# Editing a nanobody against a PilZ domain-containing protein

The surface this nanobody covers is a patch of strands and neighbouring loops on a PilZ domain-containing protein from Microvirgula, where nonpolar side chains sit beside charged ones. All structures and binding effects here are model predictions, so experiments might show something different.

Target sequence: MPFDRRRDRRLGRRLPVSLPARMETLDGDIDALCIDLGSDGLALRSDYVPRAGEHIVIAIQAPDVGGQPSAPLRVKAEVRRCNSVGGGLYEIGFRIVERHG

Starting binder: EVQLVESGGGLVEAGGSLRLSCVASGLTSSIKSMAWFRQVPGQEREFVSHIWLKFDATYYADSVKGRFTISRDNAKNAMYLQMNELKPDDTAVYYCAAVPGKWYIPTGPGGYDFWGQGTQVTVSS

Structure prediction before any mutation:
């Protein structure tokens, strides 16, 4: 599926976040910053350039709850968009396909 | 090996400002995240602020949010903590900490591998 540069008009709500994440790709594990997160999708900032439609397992550091660390959230997600944001970084939008859990 | 050296502590009146520095040396290319912690005698080290260097992503304890700013100068291998609107409750020894090789950001002191010796900040009323 080719990348779509139009605005993302997903149904579910996304919350702005700033959470550490890791993409588990065929090229290995790649650091990323999760910049929004919702029930049906998420966005990452990273220096990785995905293929359109690539499925990636993503681990996301959960926010602390009452000062206690939580287990990472893990999802399988399909790449839906990728836009350059300068500085060698990209914003990558995903649709969540599966939750591991 | 990584060595961290803090500086910039001192005595300041309430409402004043200080800027702490932490200079890293050694195998600094391995450092992924750096943090500031503080400690009052008889208490555990308290998280203050954290920076994930690759993304310039910053995090703050609620008690300092809006008053303190963490930053870095990559060319100097230095991290800074600008502390504004200081209160007597900010009095503590401030420690620089670093962790290599982790994709997540530790919120407790046990998650950091390297520590400086600390610098005293004293805020008088």
């Amino acid at each position: 599926m080719p990348f779509d540069r139009r605005r993302d008009r997903r149904l579910g709500r996304r919350l702005p976040v700033s959470l550490p994440a890791r993409m588990e790709t065929l090229d290995g594990d790649i650091d990323a910053l999760c910049i929004d997160l919702g029930s049906d999708g998420l966005a990452l900032r990273s220096d990785y350039v995905p293929r359109a439609g690539e499925h990636i397992v993503i681990a996301i550091q959960a926010p602390d709850v009452g000062g206690q660390p939580s287990a990472p959230l893990r999802v399988k997600a399909e790449v839906r968009r990728c836009n350059s944001v300068g500085g060698g970084l990209y914003e990558i939008g995903f649709r969540i396909v599966e939750r591991h859990g | 090996e990584v060595q961290l050296v803090e500086s910039g502590g001192g005595l300041v009146e309430a409402g004043g400002s200080l800027r702490l520095s932490c200079v890293a040396s050694g195998l600094t290319s391995s450092i992924k995240s750096m943090a500031w912690f503080r400690q009052v005698p008889g208490q555990e080290r308290e998280f203050v602020s954290h920076i994930w260097l690759k993304f310039d992503a910053t995090y703050y304890a609620d008690s300092v949010k809006g008053r303190f700013t963490i930053s870095r100068d990559n060319a100097k291998n230095a991290m800074y903590l600008q502390m504004n609107e200081l209160k007597p409750d900010d009095t503590a020894v401030y420690y620089c900490a670093a962790v290599p090789g982790k994709w997540y950001i530790p919120t407790g002191p046990g998650g950091y591998d390297f520590w400086g010796q600390g610098t005293q900040v004293t805020v008088s009323s």

Numbering runs sequentially along each chain, without an antibody scheme. At the start, the binder's CDR2 loop covers target Asp31, Ala32 and Leu33, while CDR3 lies against target Pro20, Arg22 and Gln61. Every edit is in the binder, and each trial builds on the current lead, the best design so far.

## Trial 1: tyrosine 59 to leucine, isoleucine 105 to tyrosine, threonine 107 to aspartate

Do these edits damage the interface?

Result: Yes, predicted binding suffers badly.

The original residues hydrogen-bond to target Ser18, Gln61 and Asp64, respectively, while the variant has no reliable pose. An aspartate beside target Asp64 may be repelled, though any edit could be responsible.

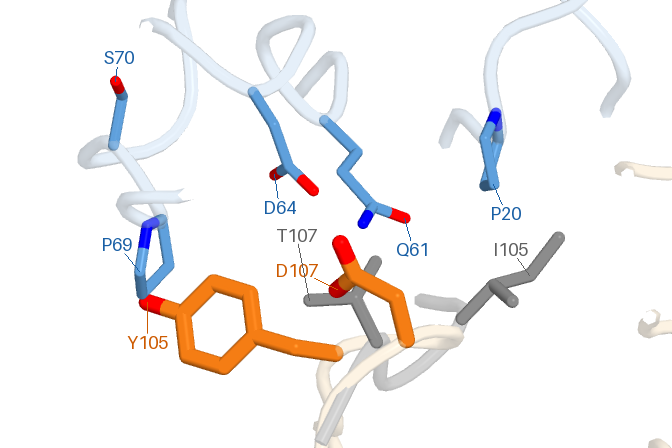
Isoleucine 105 to tyrosine and threonine 107 to aspartate, overlaid on the earlier pose near target Pro20, Gln61 and Asp64 (old side chains gray, new orange, target blue). The close-ups each come from a single predicted structure, whose polar contacts are dashed; the text goes by what most predictions agree on, which may be fewer bonds.

## Trial 2: phenylalanine 55 to tyrosine, alanine 57 to tyrosine, tyrosine 104 to leucine

Would you expect these edits to loosen the binder's hold?

Result: Yes, the modelled hold loosens sharply.

Binder Phe55 and Ala57 both rest on target Leu33, and Tyr104 on target Gln61. The variant cannot be placed confidently, perhaps because two tyrosines crowd that leucine.

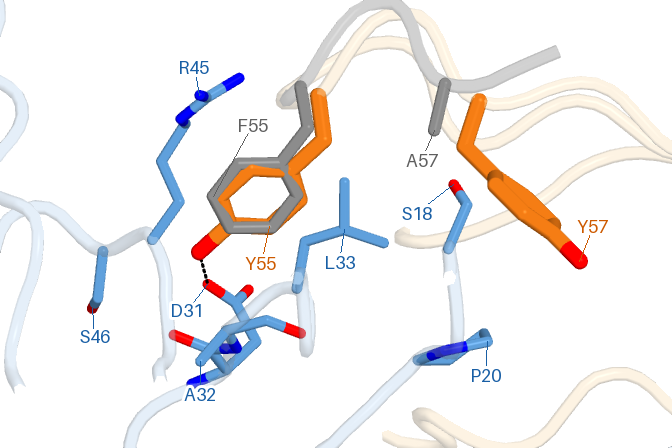
Phenylalanine 55 to tyrosine and alanine 57 to tyrosine, near target Asp31 and Leu33.

## Trial 3: lysine 32 to asparagine, alanine 57 to tyrosine

How would you characterise this pair's effect?

Result: Unfavourable, as predicted binding suffers.

Neutral asparagine cannot keep the salt bridge from CDR1 Lys32 to target Asp31, and tyrosine again adds bulk by target Leu33. With the pose uncertain, either could matter.

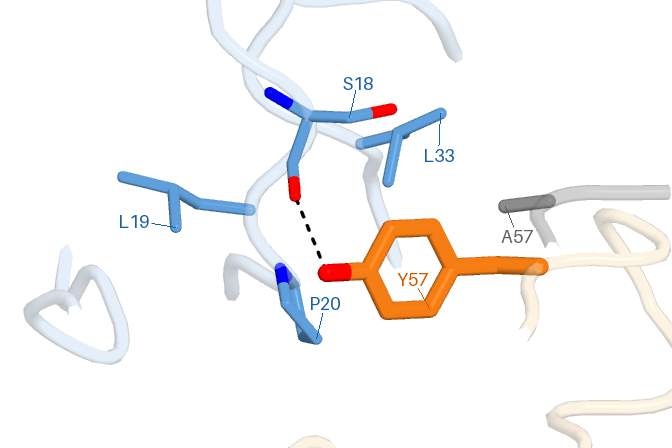
Alanine 57 to tyrosine, near target Ser18 and Leu33.

## Trial 4: phenylalanine 55 to tyrosine, tyrosine 59 to asparagine, threonine 107 to glycine

What happens to binding in this variant?

Result: It is predicted to stay about level.

Binder Tyr55 hydrogen-bonds to the backbone of target Asp31 and reaches target Arg45, Ser46 and Leu89. Positions 59 and 107 let go of target Ser18 and Asp64, so gains and losses may cancel. The starting design remains the current lead.

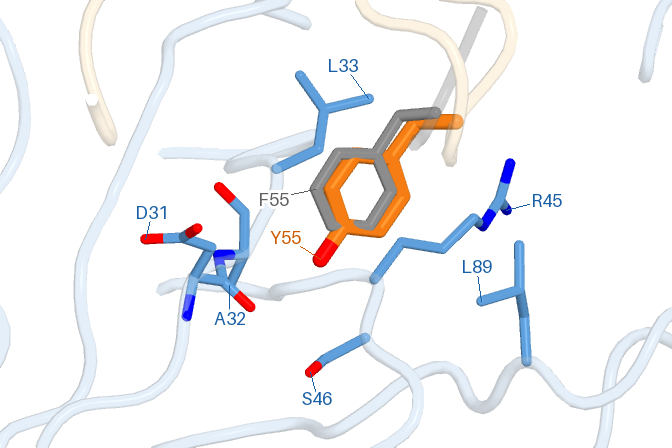
Phenylalanine 55 to tyrosine, near target Asp31, Arg45 and Leu89.

## Trial 5: phenylalanine 55 to tyrosine, tyrosine 104 to phenylalanine

Does this pair harm the interface?

Result: No, it is predicted to benefit binding.

Binder Tyr55 now hydrogen-bonds to both the backbone and side chain of target Asp31, which also gains a salt bridge from binder Lys54. Phe104, lacking a hydroxyl, keeps target Gln61 and adds nonpolar Pro72. Binder Trp103 trades target Pro20 and Ile60 for Asp31. The edits share the credit, and both enter the current lead.

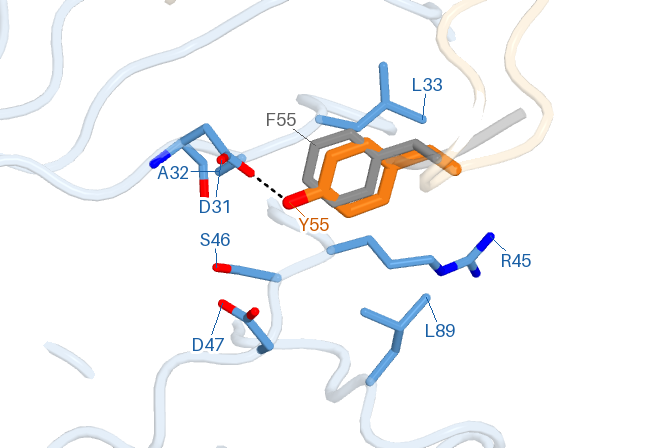
Phenylalanine 55 to tyrosine, near target Asp31, Leu33 and Arg45.

## Trial 6: tyrosine 59 to arginine

Would you expect this edit to weaken the hold?

Result: No, the computed hold is essentially unchanged.

In the current lead, binder Tyr59 has no stable contact, and arginine only brushes target Leu19, Pro20 and Gln61. Little seems at stake here, and the edit is not kept.

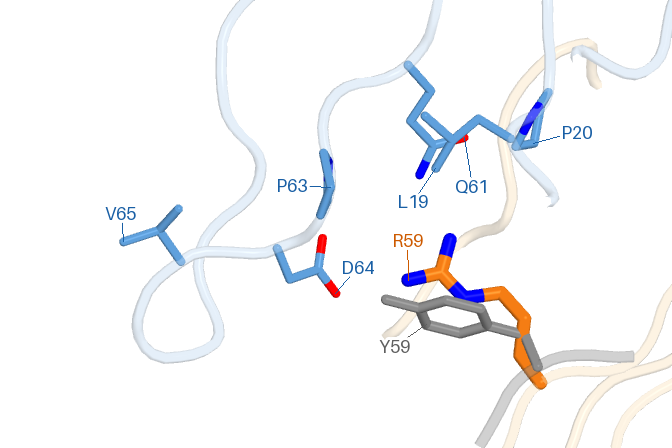
Tyrosine 59 to arginine, near target Leu19, Pro20 and Gln61.

## Trial 7: phenylalanine 104 to methionine, threonine 107 to glycine

How would you describe this pair's effect?

Result: Strongly unfavourable for predicted binding.

No dependable pose emerges. Binder Thr107 only grazes target Gly67 in the current lead, so suspicion falls on replacing the flat ring against target Gln61 and Pro72 with a flexible chain.

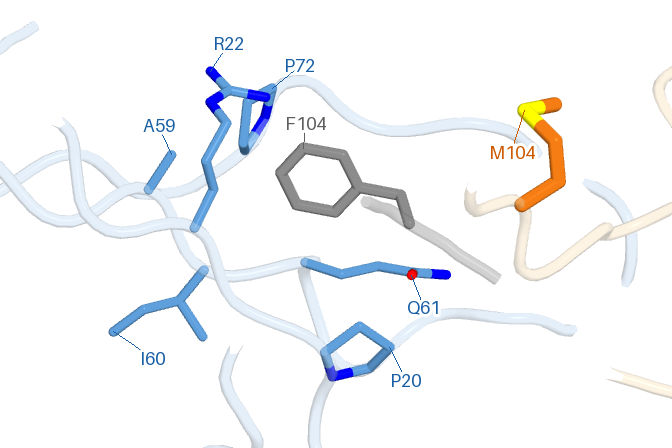
Phenylalanine 104 to methionine, overlaid on the earlier pose near target Gln61 and Pro72.

## Trial 8: tyrosine 59 to phenylalanine

What does this edit do to binding?

Result: Predicted binding stays roughly put.

Phenylalanine settles against target Ser18 and Pro20, where tyrosine had no lasting contact. The added packing brings no clear benefit, and Tyr59 stays.

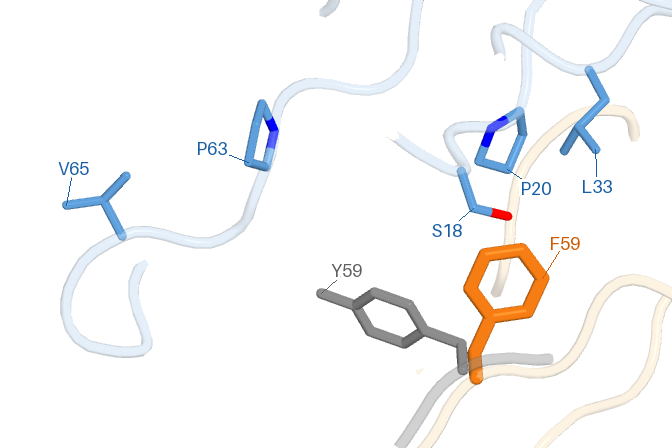
Tyrosine 59 to phenylalanine, near target Ser18 and Pro20.

## Trial 9: tryptophan 103 to phenylalanine

Does this edit damage the interface?

Result: No, modelled binding improves.

Phenylalanine touches the same target residues as tryptophan: Arg22, Asp29, Ile30 and Asp31. Next door, binder Phe104 gains target Pro20 and Ala21, suggesting that the smaller ring lets its neighbour seat more fully. This becomes the current lead.

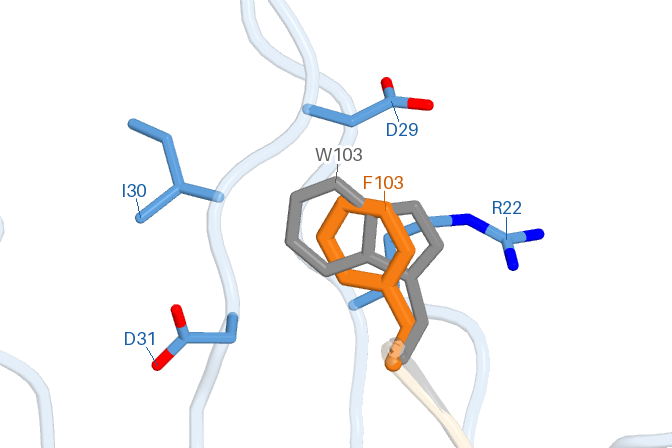
Tryptophan 103 to phenylalanine, near target Arg22, Asp29, Ile30 and Asp31.

## Trial 10: alanine 57 to histidine, phenylalanine 103 to arginine, phenylalanine 104 to methionine

Would you expect these edits to loosen the hold?

Result: Yes, the predicted hold is far weaker.

Both CDR3 phenylalanines leave the patch around target Arg22, and histidine adds bulk by target Leu33. Charge repulsion between the arginines is possible, but there is no trustworthy pose to inspect.

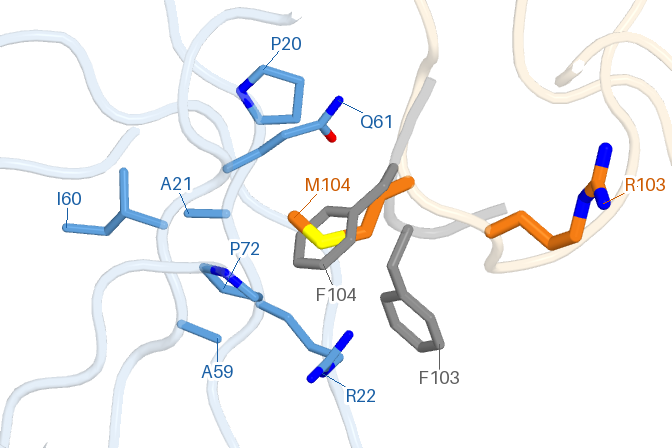
Phenylalanine 103 to arginine and phenylalanine 104 to methionine, near target Pro20, Arg22 and Gln61.

## Trial 11: lysine 54 to proline, phenylalanine 104 to histidine

How would you characterise this pair's effect?

Result: Very unfavourable in the prediction.

Proline loses the salt bridges to target Asp31 and Asp47. Polar His104 gives up phenylalanine's broad packing for a hydrogen bond to target Asp64. The pose shifts, and binder Tyr55 loses its hydrogen bonds too.

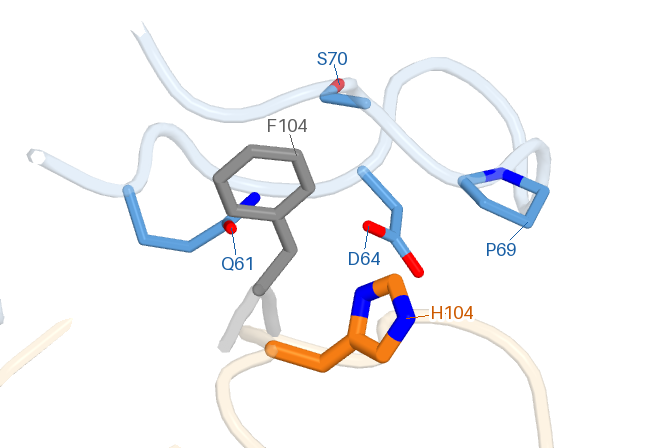
Phenylalanine 104 to histidine, with the old binder overlaid on the new pose, near target Gln61 and Asp64.

## Trial 12: tyrosine 55 to phenylalanine, glycine 101 to serine, phenylalanine 104 to tyrosine

What happens to binding here?

Result: It is expected to fall steeply.

Binder Phe55 cannot hydrogen-bond to target Asp31, and Tyr104 retains only target Gln61. Position 101 makes no steady contact either way, so the likelier cause is undoing trial 5.

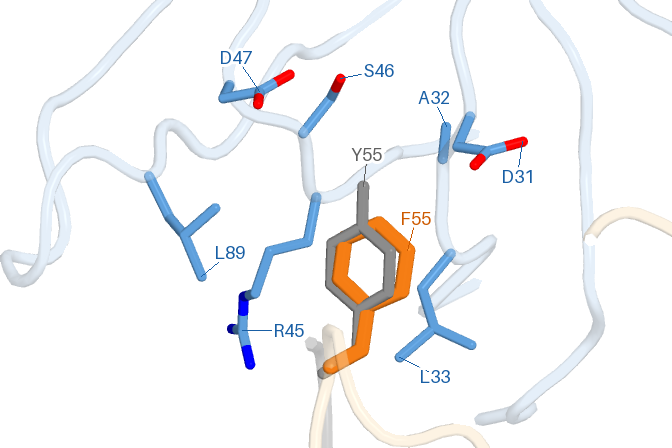
Tyrosine 55 to phenylalanine, near target Asp31, Leu33 and Arg45.

## Trial 13: tryptophan 52 to tyrosine, tyrosine 59 to threonine, isoleucine 105 to threonine

Do these edits hurt the interface?

Result: Yes, computed binding suffers greatly.

All three original residues touch target Pro20, and binder Trp52 also spans target Asp31 to Leu33. Smaller, more polar replacements may cover this surface poorly, though the pose is too uncertain to tell.

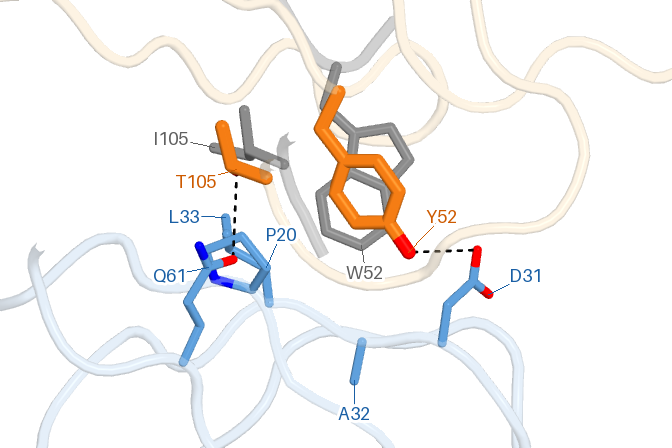
Tryptophan 52 to tyrosine and isoleucine 105 to threonine, near target Pro20, Leu33 and Gln61.

## Trial 14: alanine 57 to serine, phenylalanine 104 to isoleucine

Would you expect this pair to weaken the hold?

Result: Yes, the modelled hold weakens greatly.

No convincing pose remains. Serine brings a hydroxyl toward nonpolar target Leu33, and branched isoleucine may fail to match the ring's reach across target Pro20, Ala59 and Pro72.

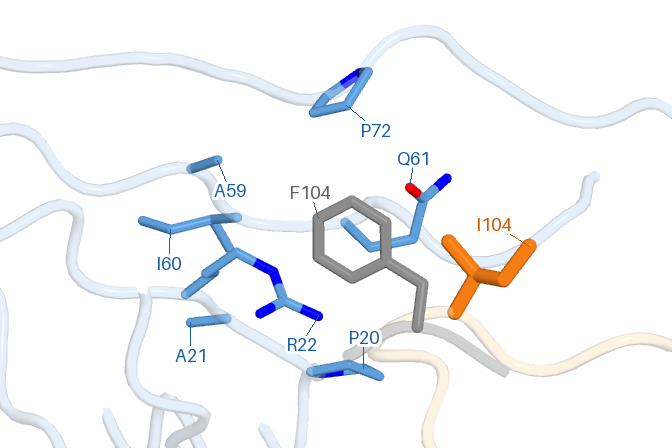
Phenylalanine 104 to isoleucine, near target Pro20, Ala59 and Pro72.

## Trial 15: leucine 53 to proline, valine 99 to leucine, glycine 101 to serine

How would you describe the effect of these edits?

Result: Favourable, as predicted binding improves.

None of these positions steadily touches the target, before or after. Elsewhere, binder Thr107 regains its hydrogen bond to target Asp64, and Trp52 loses target Ala32. Loop shaping may contribute, but the contacts leave the gain largely unexplained. All three edits join the current lead.

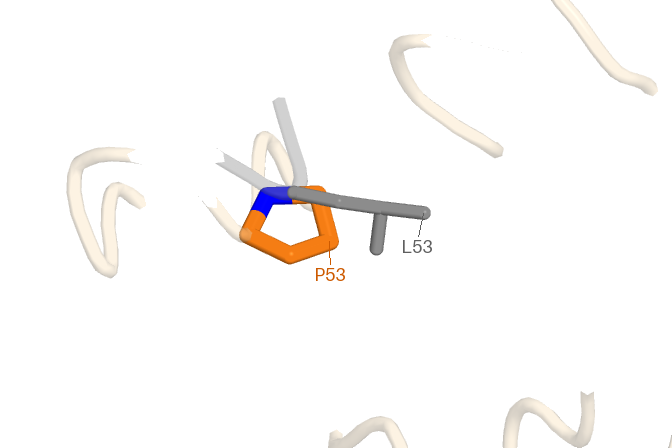
Leucine 53 to proline, with no target residue close enough to draw.

## Trial 16: tyrosine 55 to phenylalanine, alanine 57 to leucine, phenylalanine 103 to tyrosine

What happens to binding in this variant?

Result: It is predicted to drop sharply.

Binder Phe55 forfeits the hydrogen bonds to target Asp31, Leu57 merely skims target Ser18 and Leu33, and Tyr103 only grazes target Arg22. Binder Lys54 also loses its salt bridge to target Asp31.

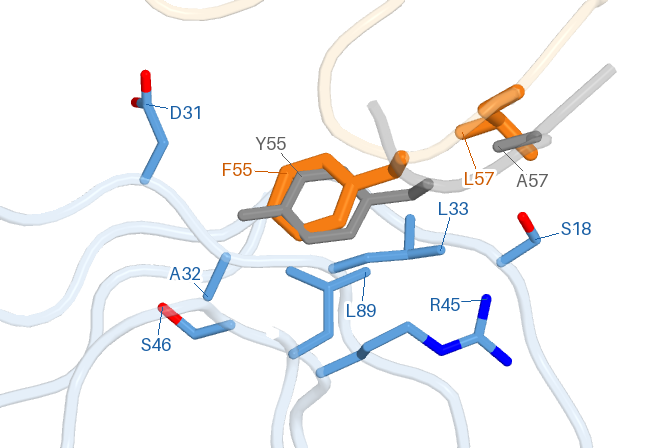
Tyrosine 55 to phenylalanine and alanine 57 to leucine, near target Asp31 and Leu33.

## What this target wants from a binder

The best design comes from trial 15 and also carries the edits of trials 5 and 9. Its interface is modelled confidently, and its predicted binding is far better than the start's.

Final binder: EVQLVESGGGLVEAGGSLRLSCVASGLTSSIKSMAWFRQVPGQEREFVSHIWPKYDATYYADSVKGRFTISRDNAKNAMYLQMNELKPDDTAVYYCAALPSKFFIPTGPGGYDFWGQGTQVTVSS

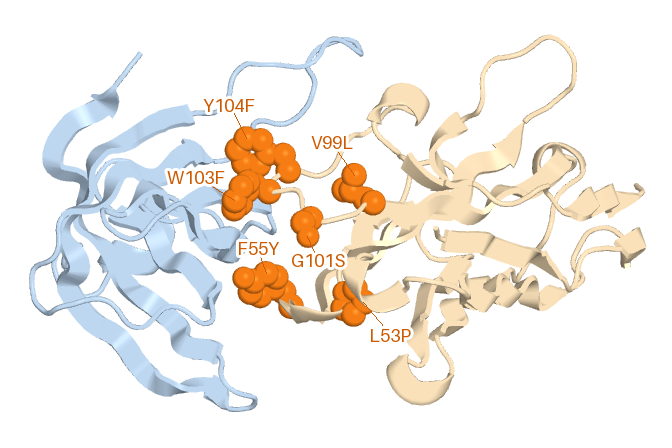
The final complex, with the target pale blue, the binder pale orange and changed side chains as orange spheres.

In CDR2, the predictions favour Trp52 across target Pro20 and Leu33, a positive Lys54 between target Asp31 and Asp47, and Tyr55 offering its hydroxyl to target Asp31. A small, nonpolar Ala57 appears to suit target Leu33, while binder position 59 tolerates arginine or phenylalanine.

In CDR3, they favour phenylalanine over tryptophan at 103, beside target Arg22 and Ile30, and another phenylalanine at 104, across target Pro20, Ala59 and Pro72. Binder Ile105 packs against target Pro20 and makes a backbone hydrogen bond to target Gln61, while Thr107 hydrogen-bonds to target Asp64. Binder Pro53, Leu99 and Ser101 are favoured as a group.

The predictions argue against removing the charge at 54 or the hydroxyl at 55, enlarging 57, or putting polar or non-aromatic side chains at 103 and 104. These warnings come from combined edits, so each is an inference.